# Minibinder mutants against a bacterial HTH arsR-type protein

The target is an HTH arsR-type domain-containing protein from Bacteria.

Target sequence: MDEMYIDALKALSDPTRLRLFWLVVDAGQRINVAEAMDVIGDTQYNVSRNLKMLHKAGLLTLEKKGKWVYYTLKEQSAPHCQALVNSVKFLPKETFSDVSTRCMMRLSMRVNGECVVGANSEQWLAALEAE

Starting binder sequence: QMFDDLSPEQKREVRKTAVRNLARNYAKETDERNKRMVRKAIKAFSKHLTREQVVKILREEGIFVTEEVLKQFM

All structures and outcomes here come from computational prediction and assessment of the binding interface, not from measurement.

## The binder helices opposite target M105 to M109

The starting binder is the first baseline. Mutant A41F enlarges an alanine in its helix 2 that rests against target M105. Predicted binding is weaker. The mutant cannot be placed on the target with confidence, so its contacts are unknown. A phenyl ring probably needs more room than this spot between the helices offers.

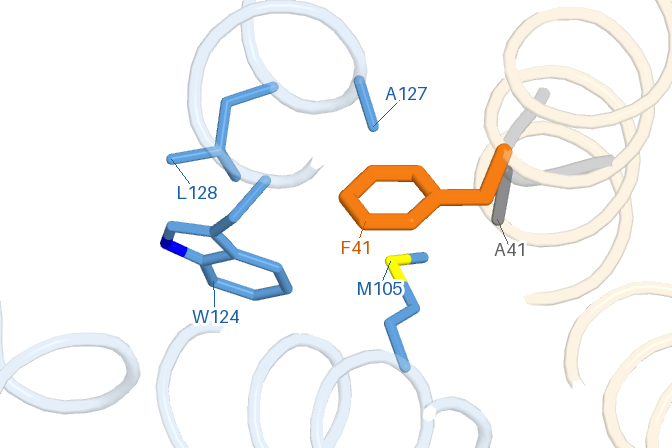
A41F near target M105, W124, A127 and L128, with the old side chain gray, the new one orange and target residues blue. In every panel, a dashed line is a polar contact in that particular model; some don't hold up in repeat predictions, and the text doesn't count them.

One turn along helix 2, F45S replaces a ring that lies against target M109, Q123 and A127. Computed binding goes down, and no reliable bound arrangement emerges. Serine is small and polar, so it likely leaves this largely nonpolar patch uncovered. The baseline keeps F45.

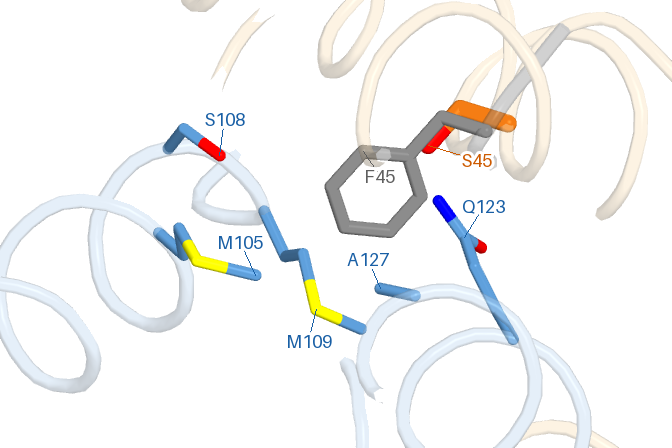
F45S with target M105, S108, M109, Q123 and A127.

L22E puts a carboxylate in binder helix 1, where leucine contacts target S108. Predicted binding is far weaker. The mutant's placement is uncertain, but target M104 and M105 are close to this position, and burying a charge beside them would plausibly cost the glutamate its water without supplying a partner.

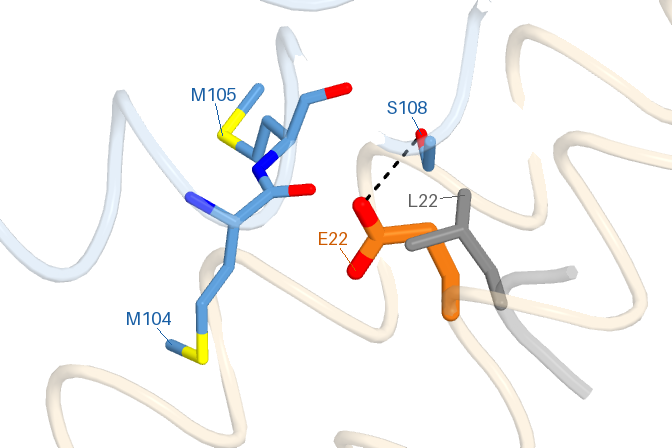
L22E with target M104, M105 and S108.

L22M exchanges the same leucine, against target S108, for another hydrophobic residue. Computed binding goes down, though less than with glutamate, and again the complex is too uncertain to read. Nonpolar character alone seems insufficient: the branched leucine may fit better than a longer, more flexible chain. The binder retains L22.

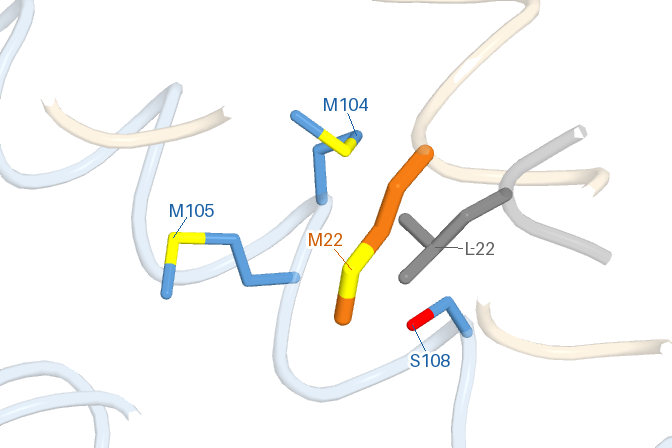
L22M beside target M104, M105 and S108.

## Around target T101, S108 and V111

N34A shortens a helix 2 asparagine that has no consistent contact with the target. Predicted binding is stronger, and this mutant becomes the baseline. The alanine only grazes target T101, but elsewhere binder V14 now meets target V111 and binder M37 meets target M105. The gain may reflect a small change in how the whole binder sits, since the alanine's own contact explains little.

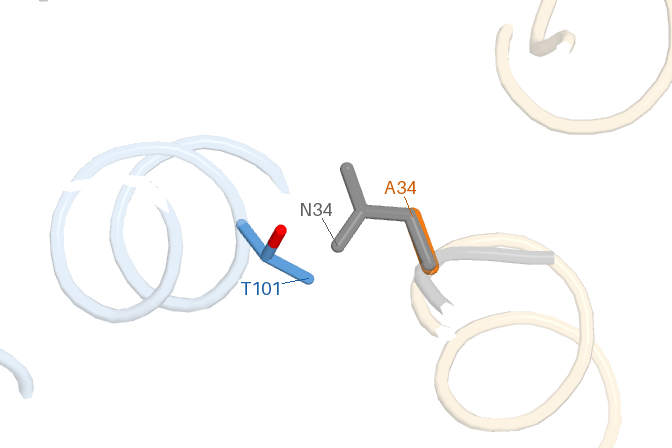
N34A near target T101, with the old binder laid onto the new pose.

In helix 1, V14T swaps a methyl group for a hydroxyl on a valine that touches target V111 and V116. Computed binding goes down. Threonine holds on to target V111 but loses V116, and binder F3 loses its packing against target V117. Because valine and threonine are so alike in shape, the likely cause is added polarity at a hydrophobic stretch of the target's loop. Valine stays.

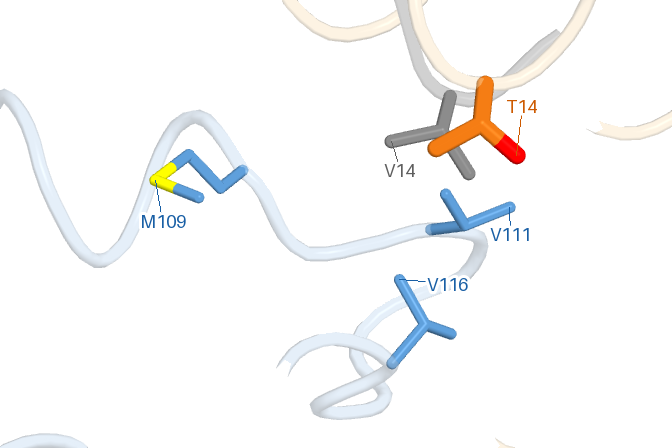
V14T with target M109, V111 and V116.

N21W replaces a helix 1 asparagine that sits against target S108 and hydrogen-bonds to its backbone. The result is far weaker predicted binding, with no dependable model of the complex. The bulky indole probably cannot fit where the small amide approaches the target's main chain.

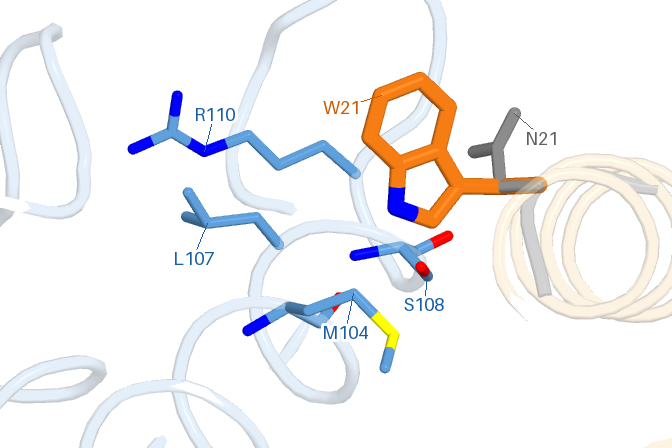
N21W laid onto the earlier design's pose, with target M104, L107, S108 and R110.

The double mutant N25Y/A44Y adds a tyrosine to each of helices 1 and 2. In the baseline, binder N25 touches target M104 and binder A44 touches target A126. Computed binding falls sharply, and the pair is dropped. The prediction settles on no trustworthy placement. Crowding is plausible at either site, but the loss cannot be assigned to one mutation.

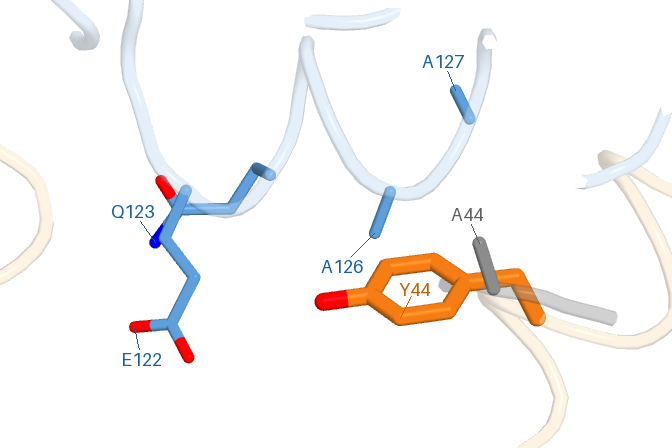
A44Y with target E122, Q123, A126 and A127.

N21Q lengthens by one methylene the amide that bonds to the backbone of target S108. Predicted binding is weaker. Glutamine keeps that bond and the packing, and also bonds to the backbone of target R110, so the contacts do not explain the loss. Ordering a longer side chain may cost more than the added bond returns. The baseline still carries only N34A.

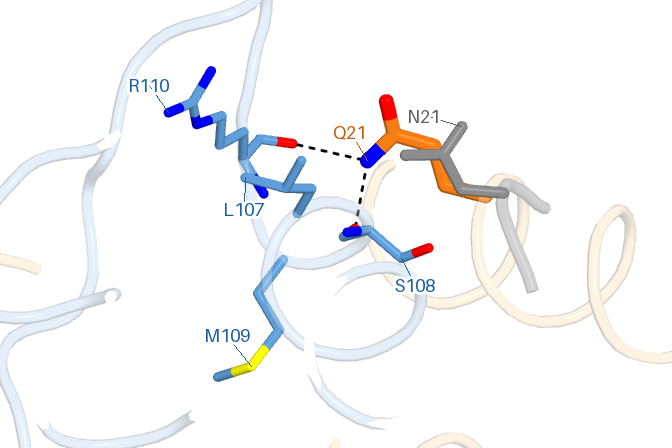
N21Q with target L107, S108, M109 and R110.

## The surface around target M109 and Q123

F45M puts a flexible thioether in place of the helix 2 ring, which in this baseline contacts target M109 and Q123. Computed binding is about the same, and phenylalanine is kept. Methionine reaches target Q123 but not M109, while binder M37 loses a contact with target E131. Taken with F45S, this suggests that hydrophobic bulk matters more here than aromaticity.

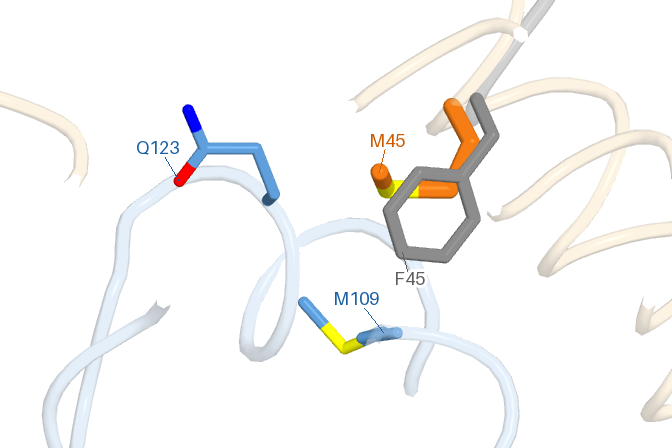
F45M with target M109 and Q123.

R15Y/A34T changes a helix 1 arginine with no lasting target contact and the helix 2 alanine that brushes target T101. Computed binding goes up, and both mutations enter the baseline. Binder Y15 lies against target Q123, binder T34 lightly touches target T101 and M104, and binder F45 regains target A127. The tyrosine may extend the packed surface and the threonine may help seat helix 2, but their contributions are not separated.

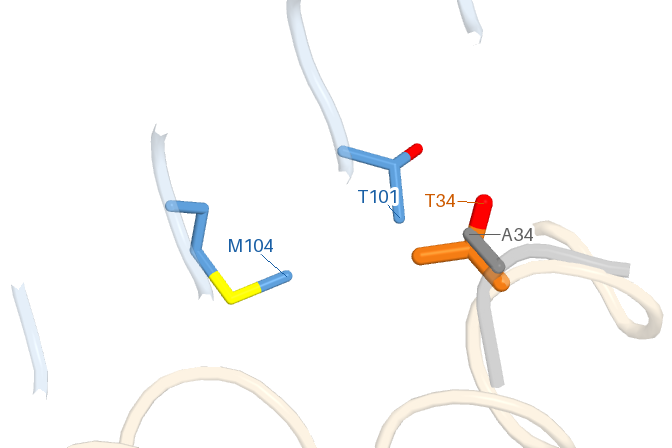
A34T with target T101 and M104.

A18W places an indole in helix 1, where alanine makes only glancing contact with target S108 and M109. Predicted binding is far stronger, and the mutation is carried forward. The tryptophan packs against target M109, V116, V117 and Q123 and hydrogen-bonds to the M109 backbone. Binder M2 gains contact with target V116 and V117, and binder N21 gains a bond to the backbone of target R110, although binder V14 loses target V116. The indole appears to fill a hollow between the target's loop and helices that alanine leaves empty, offering both a broad nonpolar face and a hydrogen-bond donor.

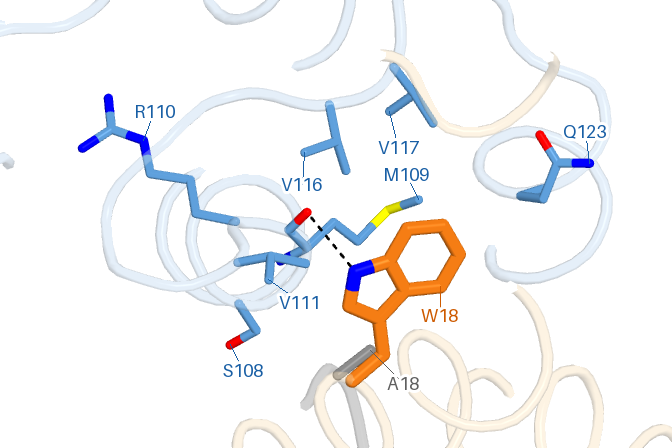
A18W with target residues including M109, V116, V117 and Q123.

F3L alters the binder's N-terminal loop, where phenylalanine touches target V117 and Q123 and makes a main-chain hydrogen bond with the backbone of target V116. Predicted binding is essentially unchanged. Leucine reproduces all of these interactions, probably because the bond does not involve the side chain and a sizeable aliphatic group suffices for the packing. The baseline keeps F3.

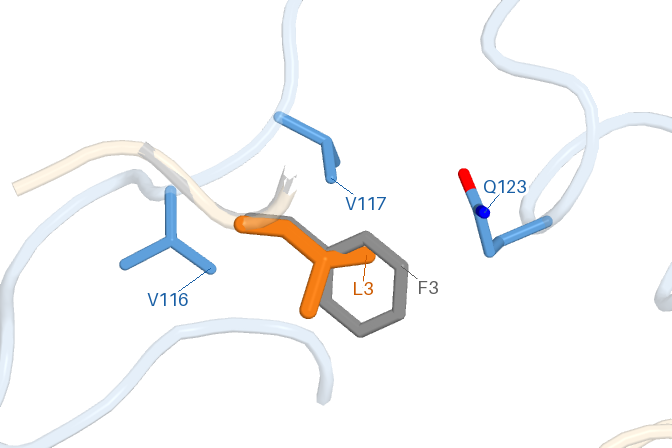
F3L with target V116, V117 and Q123.

## Polar positions on binder helices 2 and 3

K40M/K43R changes two helix 2 lysines: K40 leans on target A130, and K43 hydrogen-bonds to the backbone of target E131. Computed binding stays about level, and neither mutation is adopted. The methionine just skims target A127, and the arginine finds no stable partner. The original contacts with the target's C-terminal tail may be worth little, though opposing effects of the two mutations cannot be excluded.

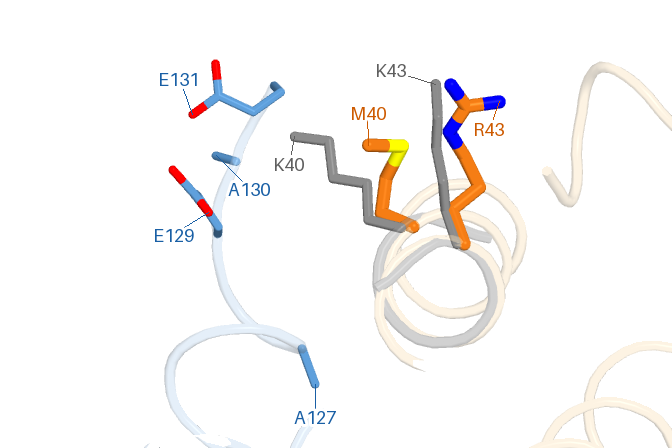
K40M/K43R with target A127, E129, A130 and E131.

Also in helix 2, T34D/H48N replaces a threonine that now packs against and hydrogen-bonds to target T101, along with a histidine that has no regular target contact. There is little change in predicted binding, so the baseline stands. Aspartate makes the same interactions with target T101, and binder N48 remains unengaged. Another short polar side chain can apparently do the threonine's job.

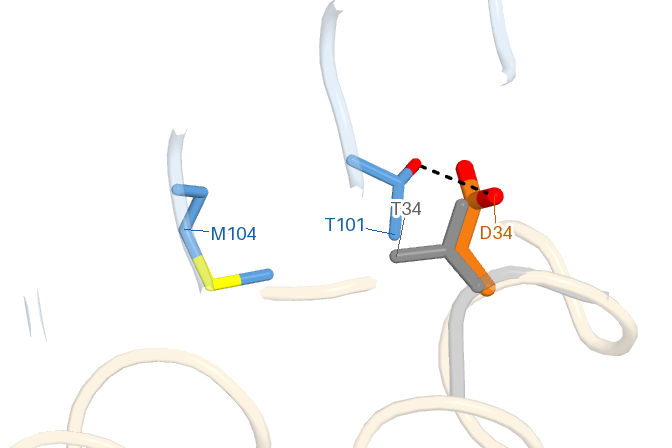
T34D with target T101 and M104.

R59E reverses the charge of a helix 3 residue that makes no sustained contact with the target. Computed binding holds roughly steady, and the mutation is not kept. Glutamate does not engage the target either, and the position is probably too distant for its charge to matter.

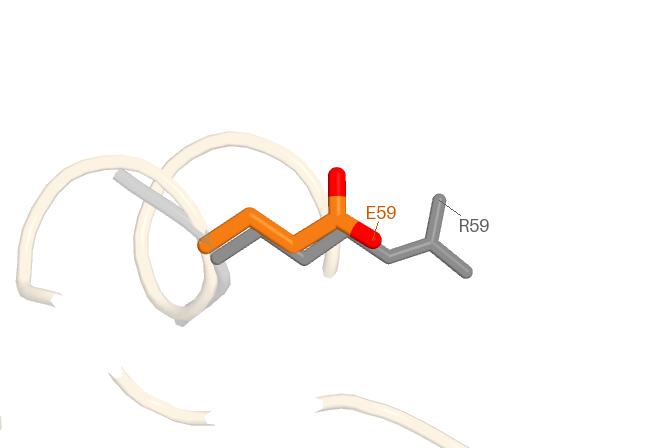
R59E, with no target residue close enough to be drawn.

T34N restores the starting residue in place of the helix 2 threonine that touches and bonds to target T101. Predicted binding is comparable to the baseline, which keeps T34. Asparagine now makes both interactions, although it has no consistent contact in the starting binder. The earlier benefit of N34A therefore seems to depend on context, and this position may matter less once the rest of the interface is better seated.

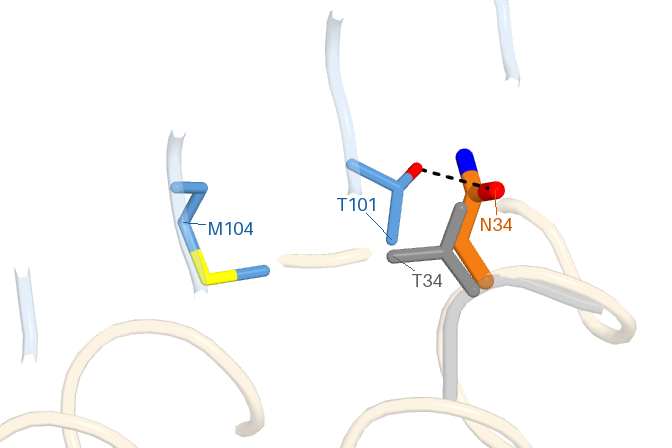
T34N beside target T101 and M104.

## The binder's N-terminal loop

M2I introduces a branched side chain where methionine lies across target W68, V116 and V117. Computed binding hardly moves, and methionine stays. Isoleucine gives up those contacts and touches target K67 instead. The end of the binder may be flexible enough to trade one resting place for another at little cost.

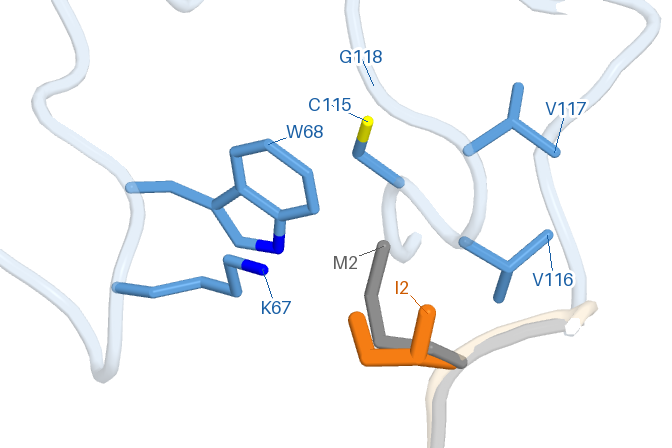
M2I with target residues including K67, W68, V116 and V117.

## The whole interface

The best design overall is R15Y/A18W/N34T relative to the starting binder, and its predicted binding is far stronger than the start's.

Final binder sequence: QMFDDLSPEQKREVYKTWVRNLARNYAKETDERTKRMVRKAIKAFSKHLTREQVVKILREEGIFVTEEVLKQFM

Its interface is modelled with confidence. Binder helix 1 and the N-terminal loop cover the target's loop from R110 to V117 and the adjoining helix surfaces, while binder helix 2 stretches from target T101 to the target's C-terminus.

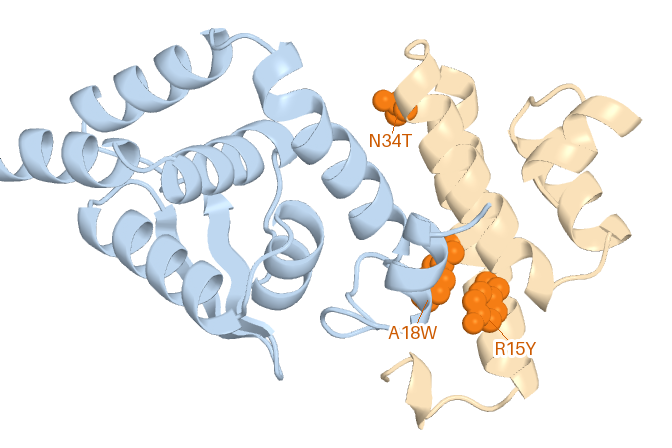
The final complex, with the target pale blue, the binder pale orange and side chains that differ from the start as orange spheres.

Above all, the predictions favor tryptophan at binder position 18, where it can pack among target M109, V116, V117 and Q123 and bond to the backbone. Around it on helix 1, they favor a nonpolar valine at 14 against target V111, a short asparagine at 21 for the backbone of target S108 and R110, and leucine at 22 against target M105 and S108. On helix 2, they favor a small residue at 41 and a large hydrophobic one, phenylalanine or methionine, at 45. Binder Y15 and T34 are supported as a pair, with aspartate or asparagine also able to bond to target T101 from position 34.

The predictions tolerate the hydrophobic swaps tried at binder positions 2 and 3, as well as the changes tried at 40, 43, 48 and 59. They disfavor polar or charged replacements at 14, 22 and 45, methionine at 22, a longer or bulkier residue at 21, phenylalanine at 41, and tyrosines at 25 and 44 together. Added bulk appears to help predicted binding where the target leaves a hollow to fill, and to hurt where the helices already sit close.